The binder, a nanobody, covered a mostly helical surface of a bacterial PTS EIIB type-3 domain-containing protein, where a hydrophobic patch lay among charged and polar side chains. All structures and binding effects described here were computed, and none were measured.

Target sequence: MKKIFLFCDAGMSTSLLVSKMLEVVNKHNLDIHIEANPCIKAQALIQDQKPDCVLLGPQVRFMLGKMEDICKPLNIPVDAIDSVAYGAMDGEKVLKSAIRMIKKSQAK

Starting nanobody: EVQLVESGGGLVQPGGSLRLSCAASGRVTSDDSMAWYRQAPGKGRELVAGIGDDGRTDYADSVKGRFTISRDNAKNTLYLQMNSLRPEDTAVYYCVAYVFEYDPSRGIWILLGQYWGQGTLVTVSS

The two are predicted to dock like this:
């Protein structure tokens, strides 16, 4: 089972985006776990649970450099969610991007 | 200990400018990410601008092109230059730091905490 973790700021909920992504997961019977947590929990959750992919909400994109420093030693791909896809709650686009990131990291 | 002290708020007319400062002390270093948040009366806190340890900046759409975040590492001070101010920019502005410590024995970064200043009031009114 692949794990995709999303992180946002403390004043923002990504629960709707996760719900939209899970609709696609369920429609295609994919073996994928998706969860969202506050960005302040990211370092501990990533190190403890070692997700297969990390996505940052657009409001915390400025943290991407630090998240790369955390994820790179663990060989975990990380990127910011496209702000247009986030604003549209485009769960399919975000999920496809995450799956592409996972596949690319495993090709090596 | 982390301390963040905001200053530079005040009353300004629409179209005016203000420069906010946040003096950081204690464990805040250039390895930390910092941000400005604001809270208007009766609303939740929202991100205004952020700056990462690598200098990457981001802005809320409502302020892009009008506000500029910067930091002076020598003075350990975060700034927000606010231009073309509007009544909807009226809020308490908070300095925020995400403080990390590198653990060389484990080769990892550890988040020590998210810290908030007390806020500085900006009022935009004719």
């Amino acid at each position: 089972m692949k794990k995709i973790f999303l992180f946002c700021d403390a004043g923002m909920s990504t629960s709707l985006l996760v719900s939209k992504m899970l609709e696609v997961v369920n429609k295609h019977n994919l073996d994928i776990h998706i969860e969202a947590n506050p960005c302040i929990k990211a370092q501990a959750l990533i190190q403890d649970q070692k997700p297969d992919c990390v996505l940052l909400g657009p409001q915390v994109r400025f943290m991407l450099g630090k998240m790369e420093d955390i994820c790179k030693p663990l060989n975990i791909p990380v990127d910011a969610i496209d702000s247009v896809a986030y604003g549209a709650m485009d769960g399919e686009k975000v999920l496809k991007s995450a799956i592409r990131m996972i596949k690319k990291s495993q090709a090596k | 200990e982390v301390q963040l002290v905001e200053s530079g708020g005040g009353l300004v007319q629409p179209g005016g400018s203000l420069r906010l400062s946040c003096a950081a002390s204690g464990r805040v270093t250039s390895d930390d990410s910092m941000a400005w948040y604001r809270q208007a009366p009766g609303k939740g806190r929202e991100l205004v601008a952020g700056i990462g340890d690598d200098g990457r900046t981001d802005y809320a759409d409502s302020v892009k092109g009008r506000f500029t975040i910067s930091r002076d590492n020598a003075k350990n001070t975060l700034y927000l230059q606010m231009n073309s101010l509007r009544p909807e920019d009226t809020a308490v502005y908070y300095c925020v730091a995400y403080v990390f410590e590198y653990d060389p024995s484990r080769g990892i970064w550890i988040l020590l905490g998210q810290y908030w200043g007390q806020g500085t009031l900006v009022t935009v009114s004719s």

Numbering runs sequentially along each chain and follows no antibody scheme. Each mutant was made from the template, meaning the best nanobody so far.

## Mutant 1: A35R+I51P

Binder A35 in CDR1 rested against target F62, which I51 in CDR2 only grazed. Incorporating A35R+I51P was predicted to reduce affinity. No reliable pose emerged. Arginine may have crowded F62, or proline may have disturbed the binder's strand.

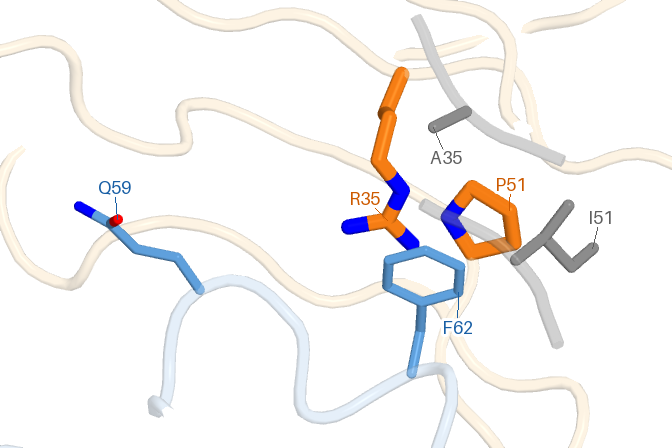
A35R+I51P near target Q59 and F62, with old side chains gray, new ones orange and target residues blue. The close-ups each come from a single predicted structure, whose polar contacts are dashed; the text goes by what most predictions agree on, which may be fewer bonds.

## Mutant 2: Y98F+I108R

In CDR3, Y98 lay against target I40, F62 and M63, and I108 against target Q47. The Y98F+I108R variant was predicted to bind about as tightly as the template, which was retained. F98 kept the same partners, suggesting that the hydroxyl was dispensable. R108 added a salt bridge to target D48, while binder D31 lost its backbone hydrogen bond to target K66.

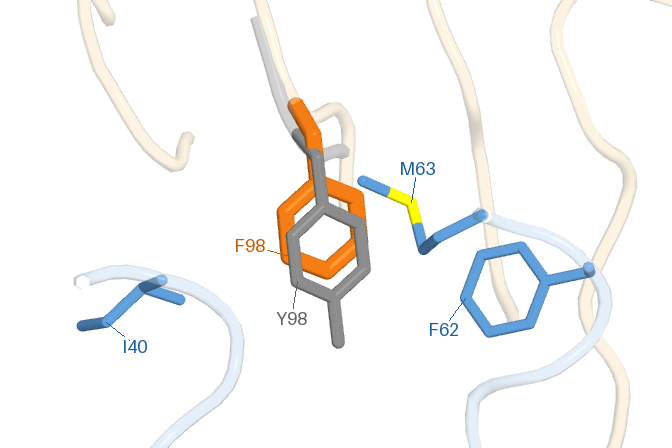
Y98F beside target I40, F62 and M63.

## Mutant 3: G50P+D54Q

In CDR2, G50 brushed target F62 and D54 brushed target G65. For the G50P+D54Q variant, predicted binding strength shrank sharply. The binder could not be placed with confidence, possibly because proline distorted the backbone beside F62.

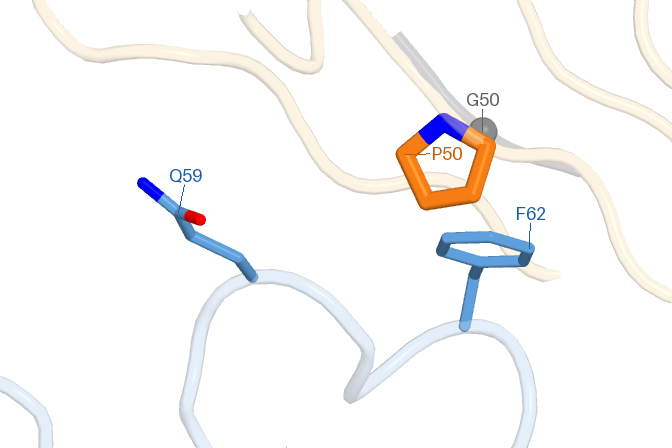
G50P overlaid on the template's pose, near target Q59 and F62.

## Mutant 4: D58S+Y98G

D58 in CDR2 formed a salt bridge with target R61, and binder Y98 covered the hydrophobic patch. The D58S+Y98G variant's modelled binding fell far short of the template's. Its pose was uncertain. Losing the aromatic ring was a plausible cause, although the two changes were not separated.

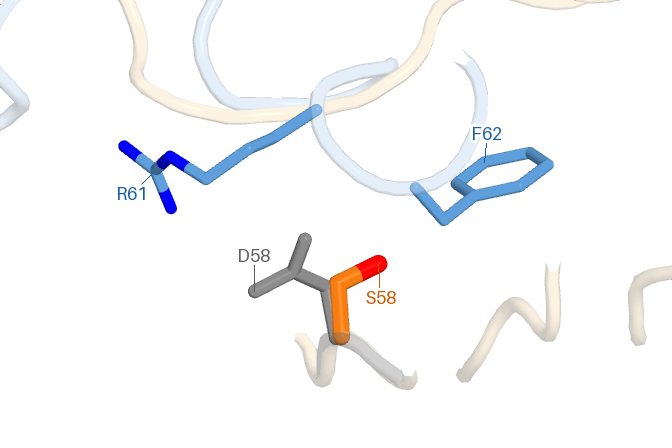
D58S overlaid on the template's pose, near target R61 and F62.

## Mutant 5: G50F+D53A

Binder G50 scarcely reached target F62, while D53 in CDR2 paired with target K66 close to the like-charged D69. Against the template, G50F+D53A was predicted to leave a much poorer binder. No dependable pose was found. Position 50 may have lacked room for a ring, and alanine could not form the salt bridge.

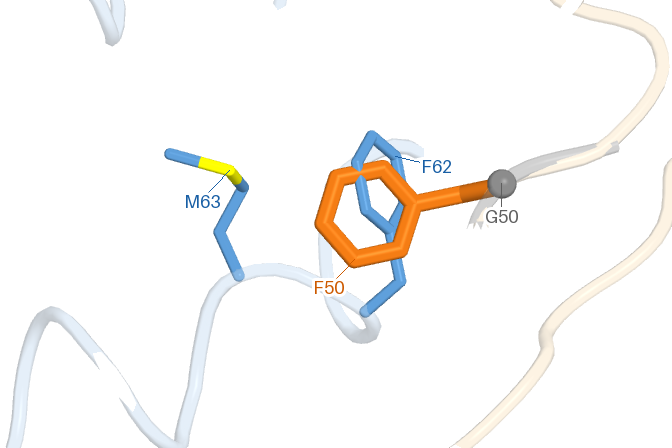
G50F overlaid on the template's pose, near target F62 and M63.

## Mutant 6: D54I+Y98R

Binder D54 skimmed target G65, and Y98 sat on target I40, F62 and M63. Incorporating D54I+Y98R was predicted to reduce affinity greatly. There was no trustworthy pose, but a charged arginine probably suited the hydrophobic patch poorly.

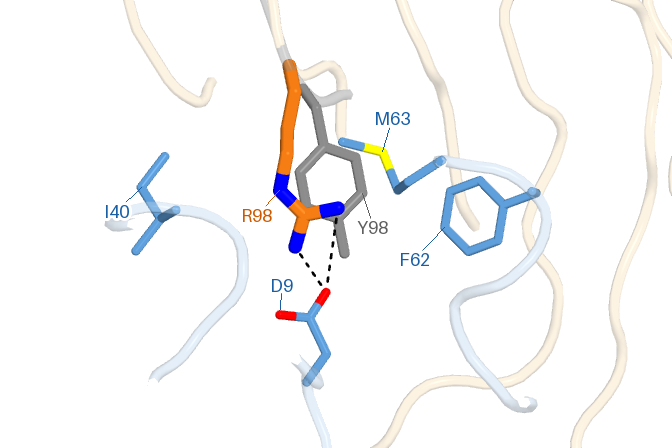
Y98R with target D9, I40, F62 and M63.

## Mutant 7: R56Q+F100S

R56 in CDR2 leaned on target L64, and F100 in CDR3 on target M63 and K66. The R56Q+F100S complex was computed to be far weaker than the template's. Its geometry remained unsettled. Serine presumably could not replace the ring's packing, though losing arginine may also have mattered.

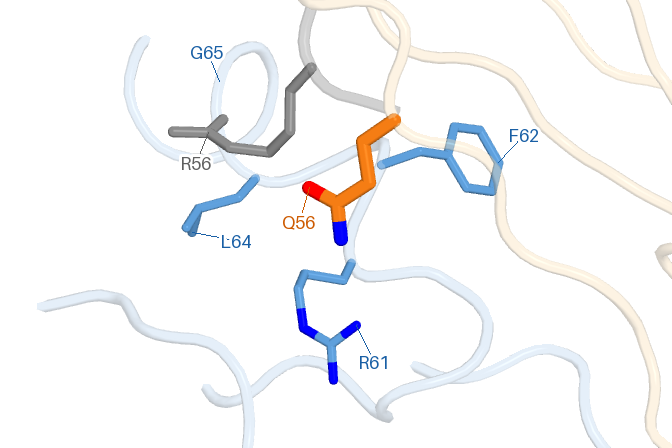
R56Q with target R61, F62, L64 and G65.

## Mutant 8: D58G+Y59F

Binder D58 was paired with target R61, while its CDR2 neighbour Y59 had no lasting target contact. For the D58G+Y59F variant, predicted binding strength grew, and it became the template. Both new residues touched the target only lightly, but binder T57 gained a backbone hydrogen bond to R61, and framework L47 reached target D9. Removing the aspartate may have let this strand settle closer, outweighing the lost salt bridge.

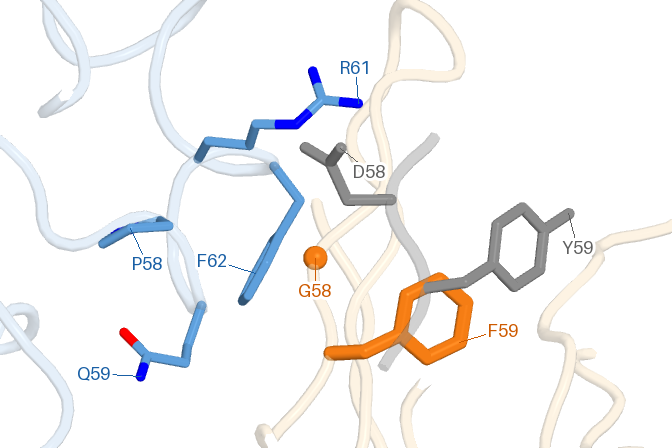
D58G+Y59F beside target P58, Q59, R61 and F62.

## Mutant 9: S33W+W109V

S33 in CDR1 touched target F62. W109 in CDR3 lay on target K66 and D69, hydrogen-bonding to the latter. The S33W+W109V variant's predicted binding underperformed the template's. W33 spread across target F62, M63, K66 and M67, but V109 lost D69, and binder Y98 lost F62. The added bulk may have displaced more useful packing.

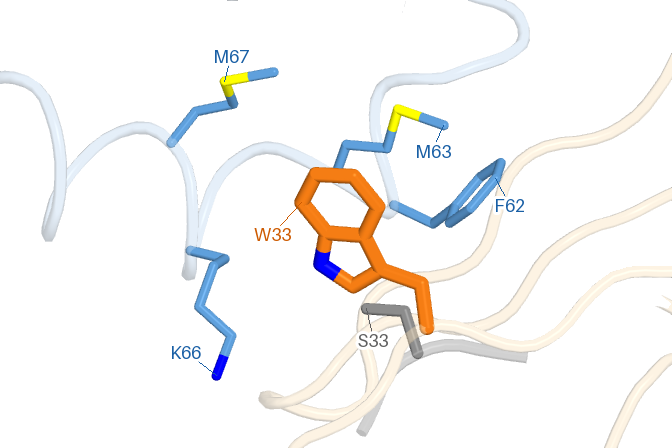
S33W beside target F62, M63, K66 and M67.

## Mutant 10: I108Y+I110T

In CDR3, I108 made glancing contact with target Q47, D69 and P73, and I110 with target Q43. Against the template, I108Y+I110T was predicted to give a better binder, and both changes were carried forward. Y108 packed against Q47 and hydrogen-bonded to it, while T110 remained peripheral. Polar groups may have suited this glutamine-bearing edge better than two isoleucines.

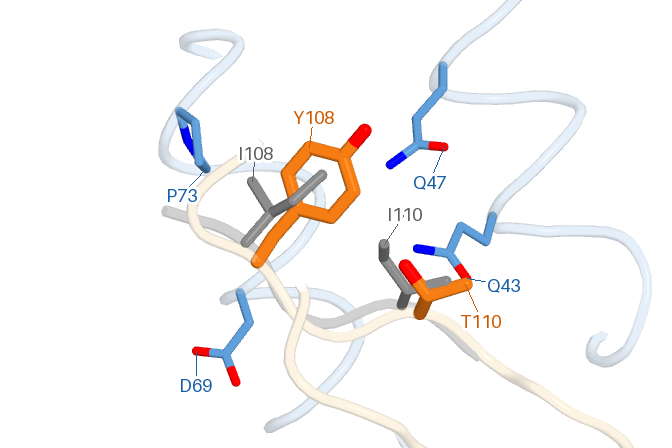
I108Y+I110T with target Q43, Q47, D69 and P73.

## Mutant 11: D54W+Y98I

Binder D54 grazed target G65, and Y98 rested on target F62 and M63. Incorporating D54W+Y98I was predicted to lower affinity. W54 found no stable partner, I98 held only M63, and target K66 lost its bonds to binder D31 and D53. Isoleucine probably spanned the patch less well than a ring.

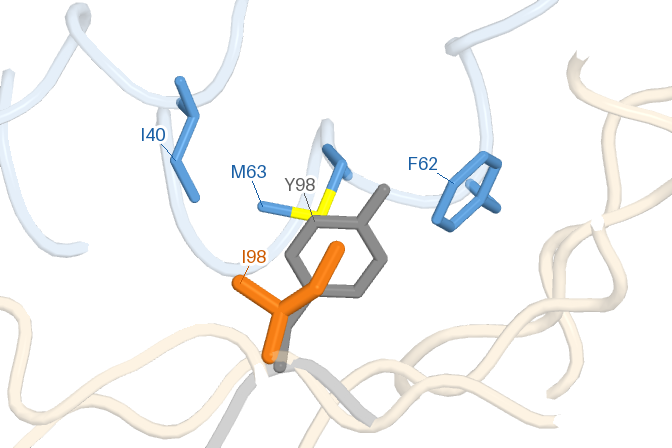
Y98I with target I40, F62 and M63.

## Mutant 12: M34L+G58S

M34 in CDR1 hardly met target F62, and binder G58 skimmed target P58, Q59 and F62. The M34L+G58S variant was predicted to bind more tightly than the template and replaced it. L34 stayed marginal, whereas S58 packed against target Q59, R61 and F62 and hydrogen-bonded to their backbone. Serine seemed small enough to fit while supplying a hydroxyl. Its presence in mutant 4 suggested that Y98G was the likelier problem there.

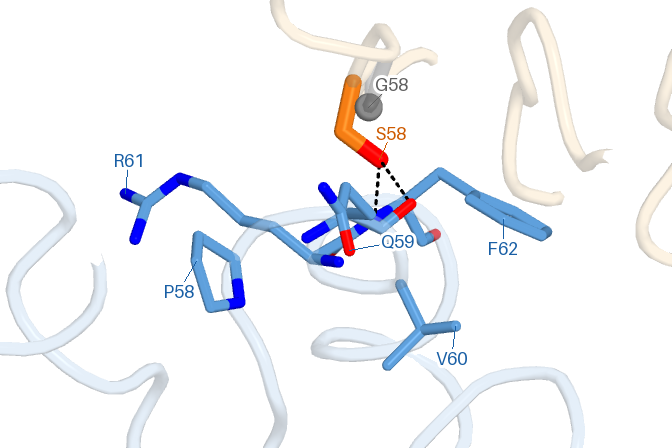
G58S beside target P58, Q59, V60, R61 and F62.

## Mutant 13: R56G+W109F

Binder R56 touched target L64 and formed a salt bridge with target E68, while W109 covered target K66 and D69. For the R56G+W109F variant, computed binding strength shrank. G56 gave up both partners, and F109 kept K66 but no longer reached D69. Either loss could have weakened the grip on this helix.

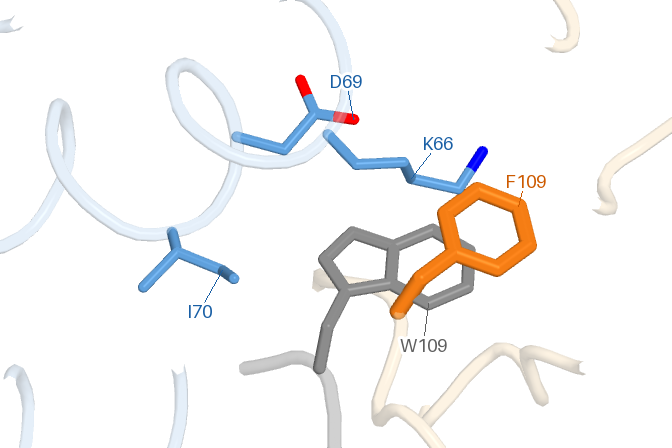
W109F with target K66, D69 and I70.

## Mutant 14: D31E+S58T

D31 in CDR1 made a backbone hydrogen bond to target K66, and binder S58 bonded to the backbone of target Q59, R61 and F62. The D31E+S58T variant's modelled binding underperformed the template's. E31 preserved its bond, but T58 kept only the one to F62. The extra methyl group may have turned the hydroxyl away in a tight space.

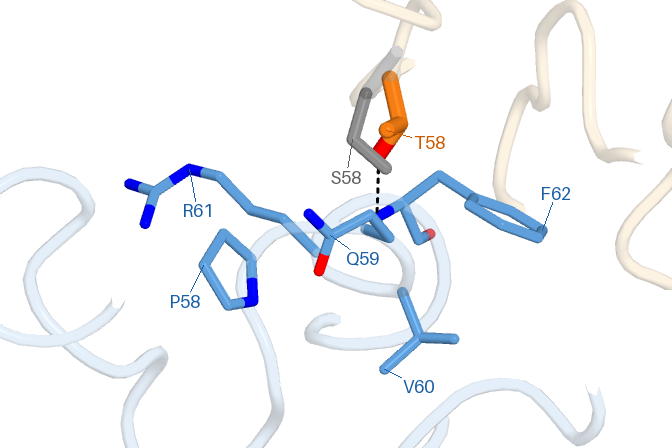
S58T beside target P58, Q59, V60, R61 and F62.

## Mutant 15: L34G+D54Y

Binder L34 and D54 lightly touched target F62 and G65, respectively. Against the template, L34G+D54Y was predicted to leave a poorer binder. Neither new residue gained a contact, and binder D31 lost its bond to target K66. Position 34 usually faces a nanobody's core, so glycine may have loosened CDR1.

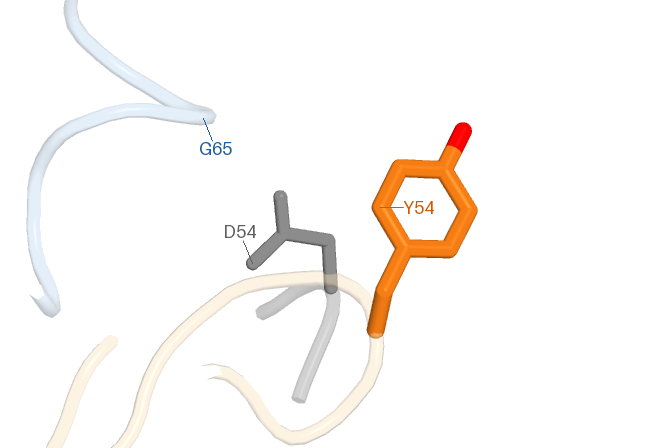
D54Y with target G65.

## Mutant 16: R56E+Y108A

Binder R56 engaged target L64 and E68 near the like-charged R61, and Y108 lay against target Q47. Incorporating R56E+Y108A was predicted to reduce affinity. E56 formed a salt bridge with R61 but left L64 and E68, and A108 made no sustained contact. The new charge pair apparently did not repay those losses.

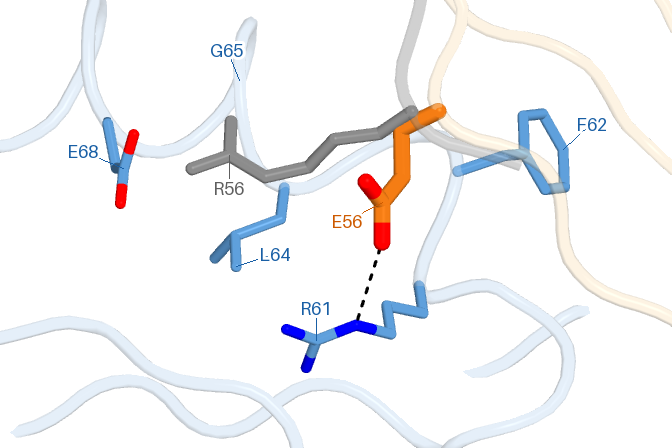
R56E with target R61, F62, L64, G65 and E68.

## Mutant 17: I51L+L111F

Binder I51 brushed target F62. L111 in CDR3 touched target I40 and made a backbone hydrogen bond to target Q43. The I51L+L111F complex was predicted to be about as tight as the template's, so the template stayed. F111 kept both contacts and added packing against Q43. This was perhaps offset as binder L47 left F62 and S58 lost its bond to target R61.

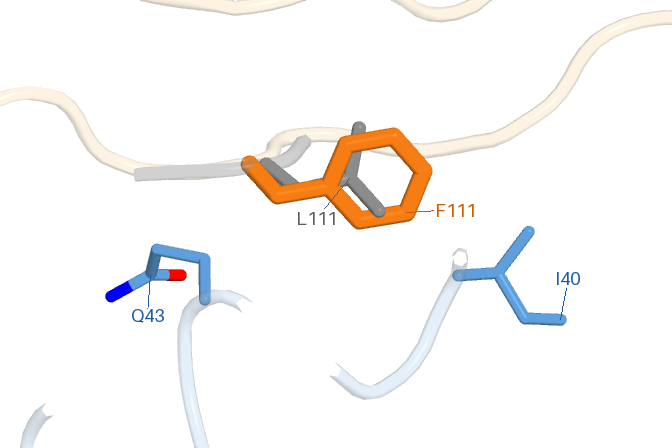
L111F beside target I40 and Q43.

## The best design and the target's preferences

Mutant 12 was the best design overall and was predicted to bind far better than the start, with a confidently modelled interface. Relative to the start, it carried M34L+D58S+Y59F+I108Y+I110T.

Final sequence: EVQLVESGGGLVQPGGSLRLSCAASGRVTSDDSLAWYRQAPGKGRELVAGIGDDGRTSFADSVKGRFTISRDNAKNTLYLQMNSLRPEDTAVYYCVAYVFEYDPSRGYWTLLGQYWGQGTLVTVSS

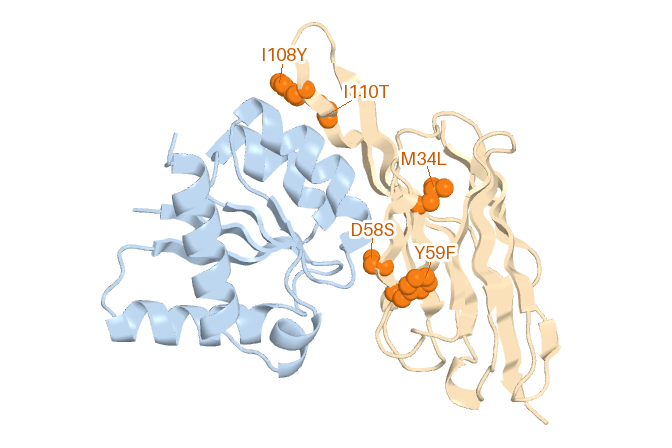
The final complex, with the target pale blue, the binder pale orange and side chains that differ from the start as orange spheres.

Because changes came in pairs, preferences at single positions remained inferences. The predictions favored aromatic cover for target I40, F62 and M63, with tyrosine or phenylalanine at binder position 98, supported by binder F100, L47 and L111. At binder position 58 they favored a serine bonded to the target backbone. Around this centre, they favored binder D53 paired with target K66, binder R56 with target E68, binder W109 across target K66 and D69, and binder Y108 against target Q47.

On the binder, they disfavored losing the rings at 98 and 100, shrinking W109, proline at 50 or 51, glycine at 34, and added bulk at 33, 35, 50, 54 or 58. New salt bridges did not by themselves ensure better predicted binding.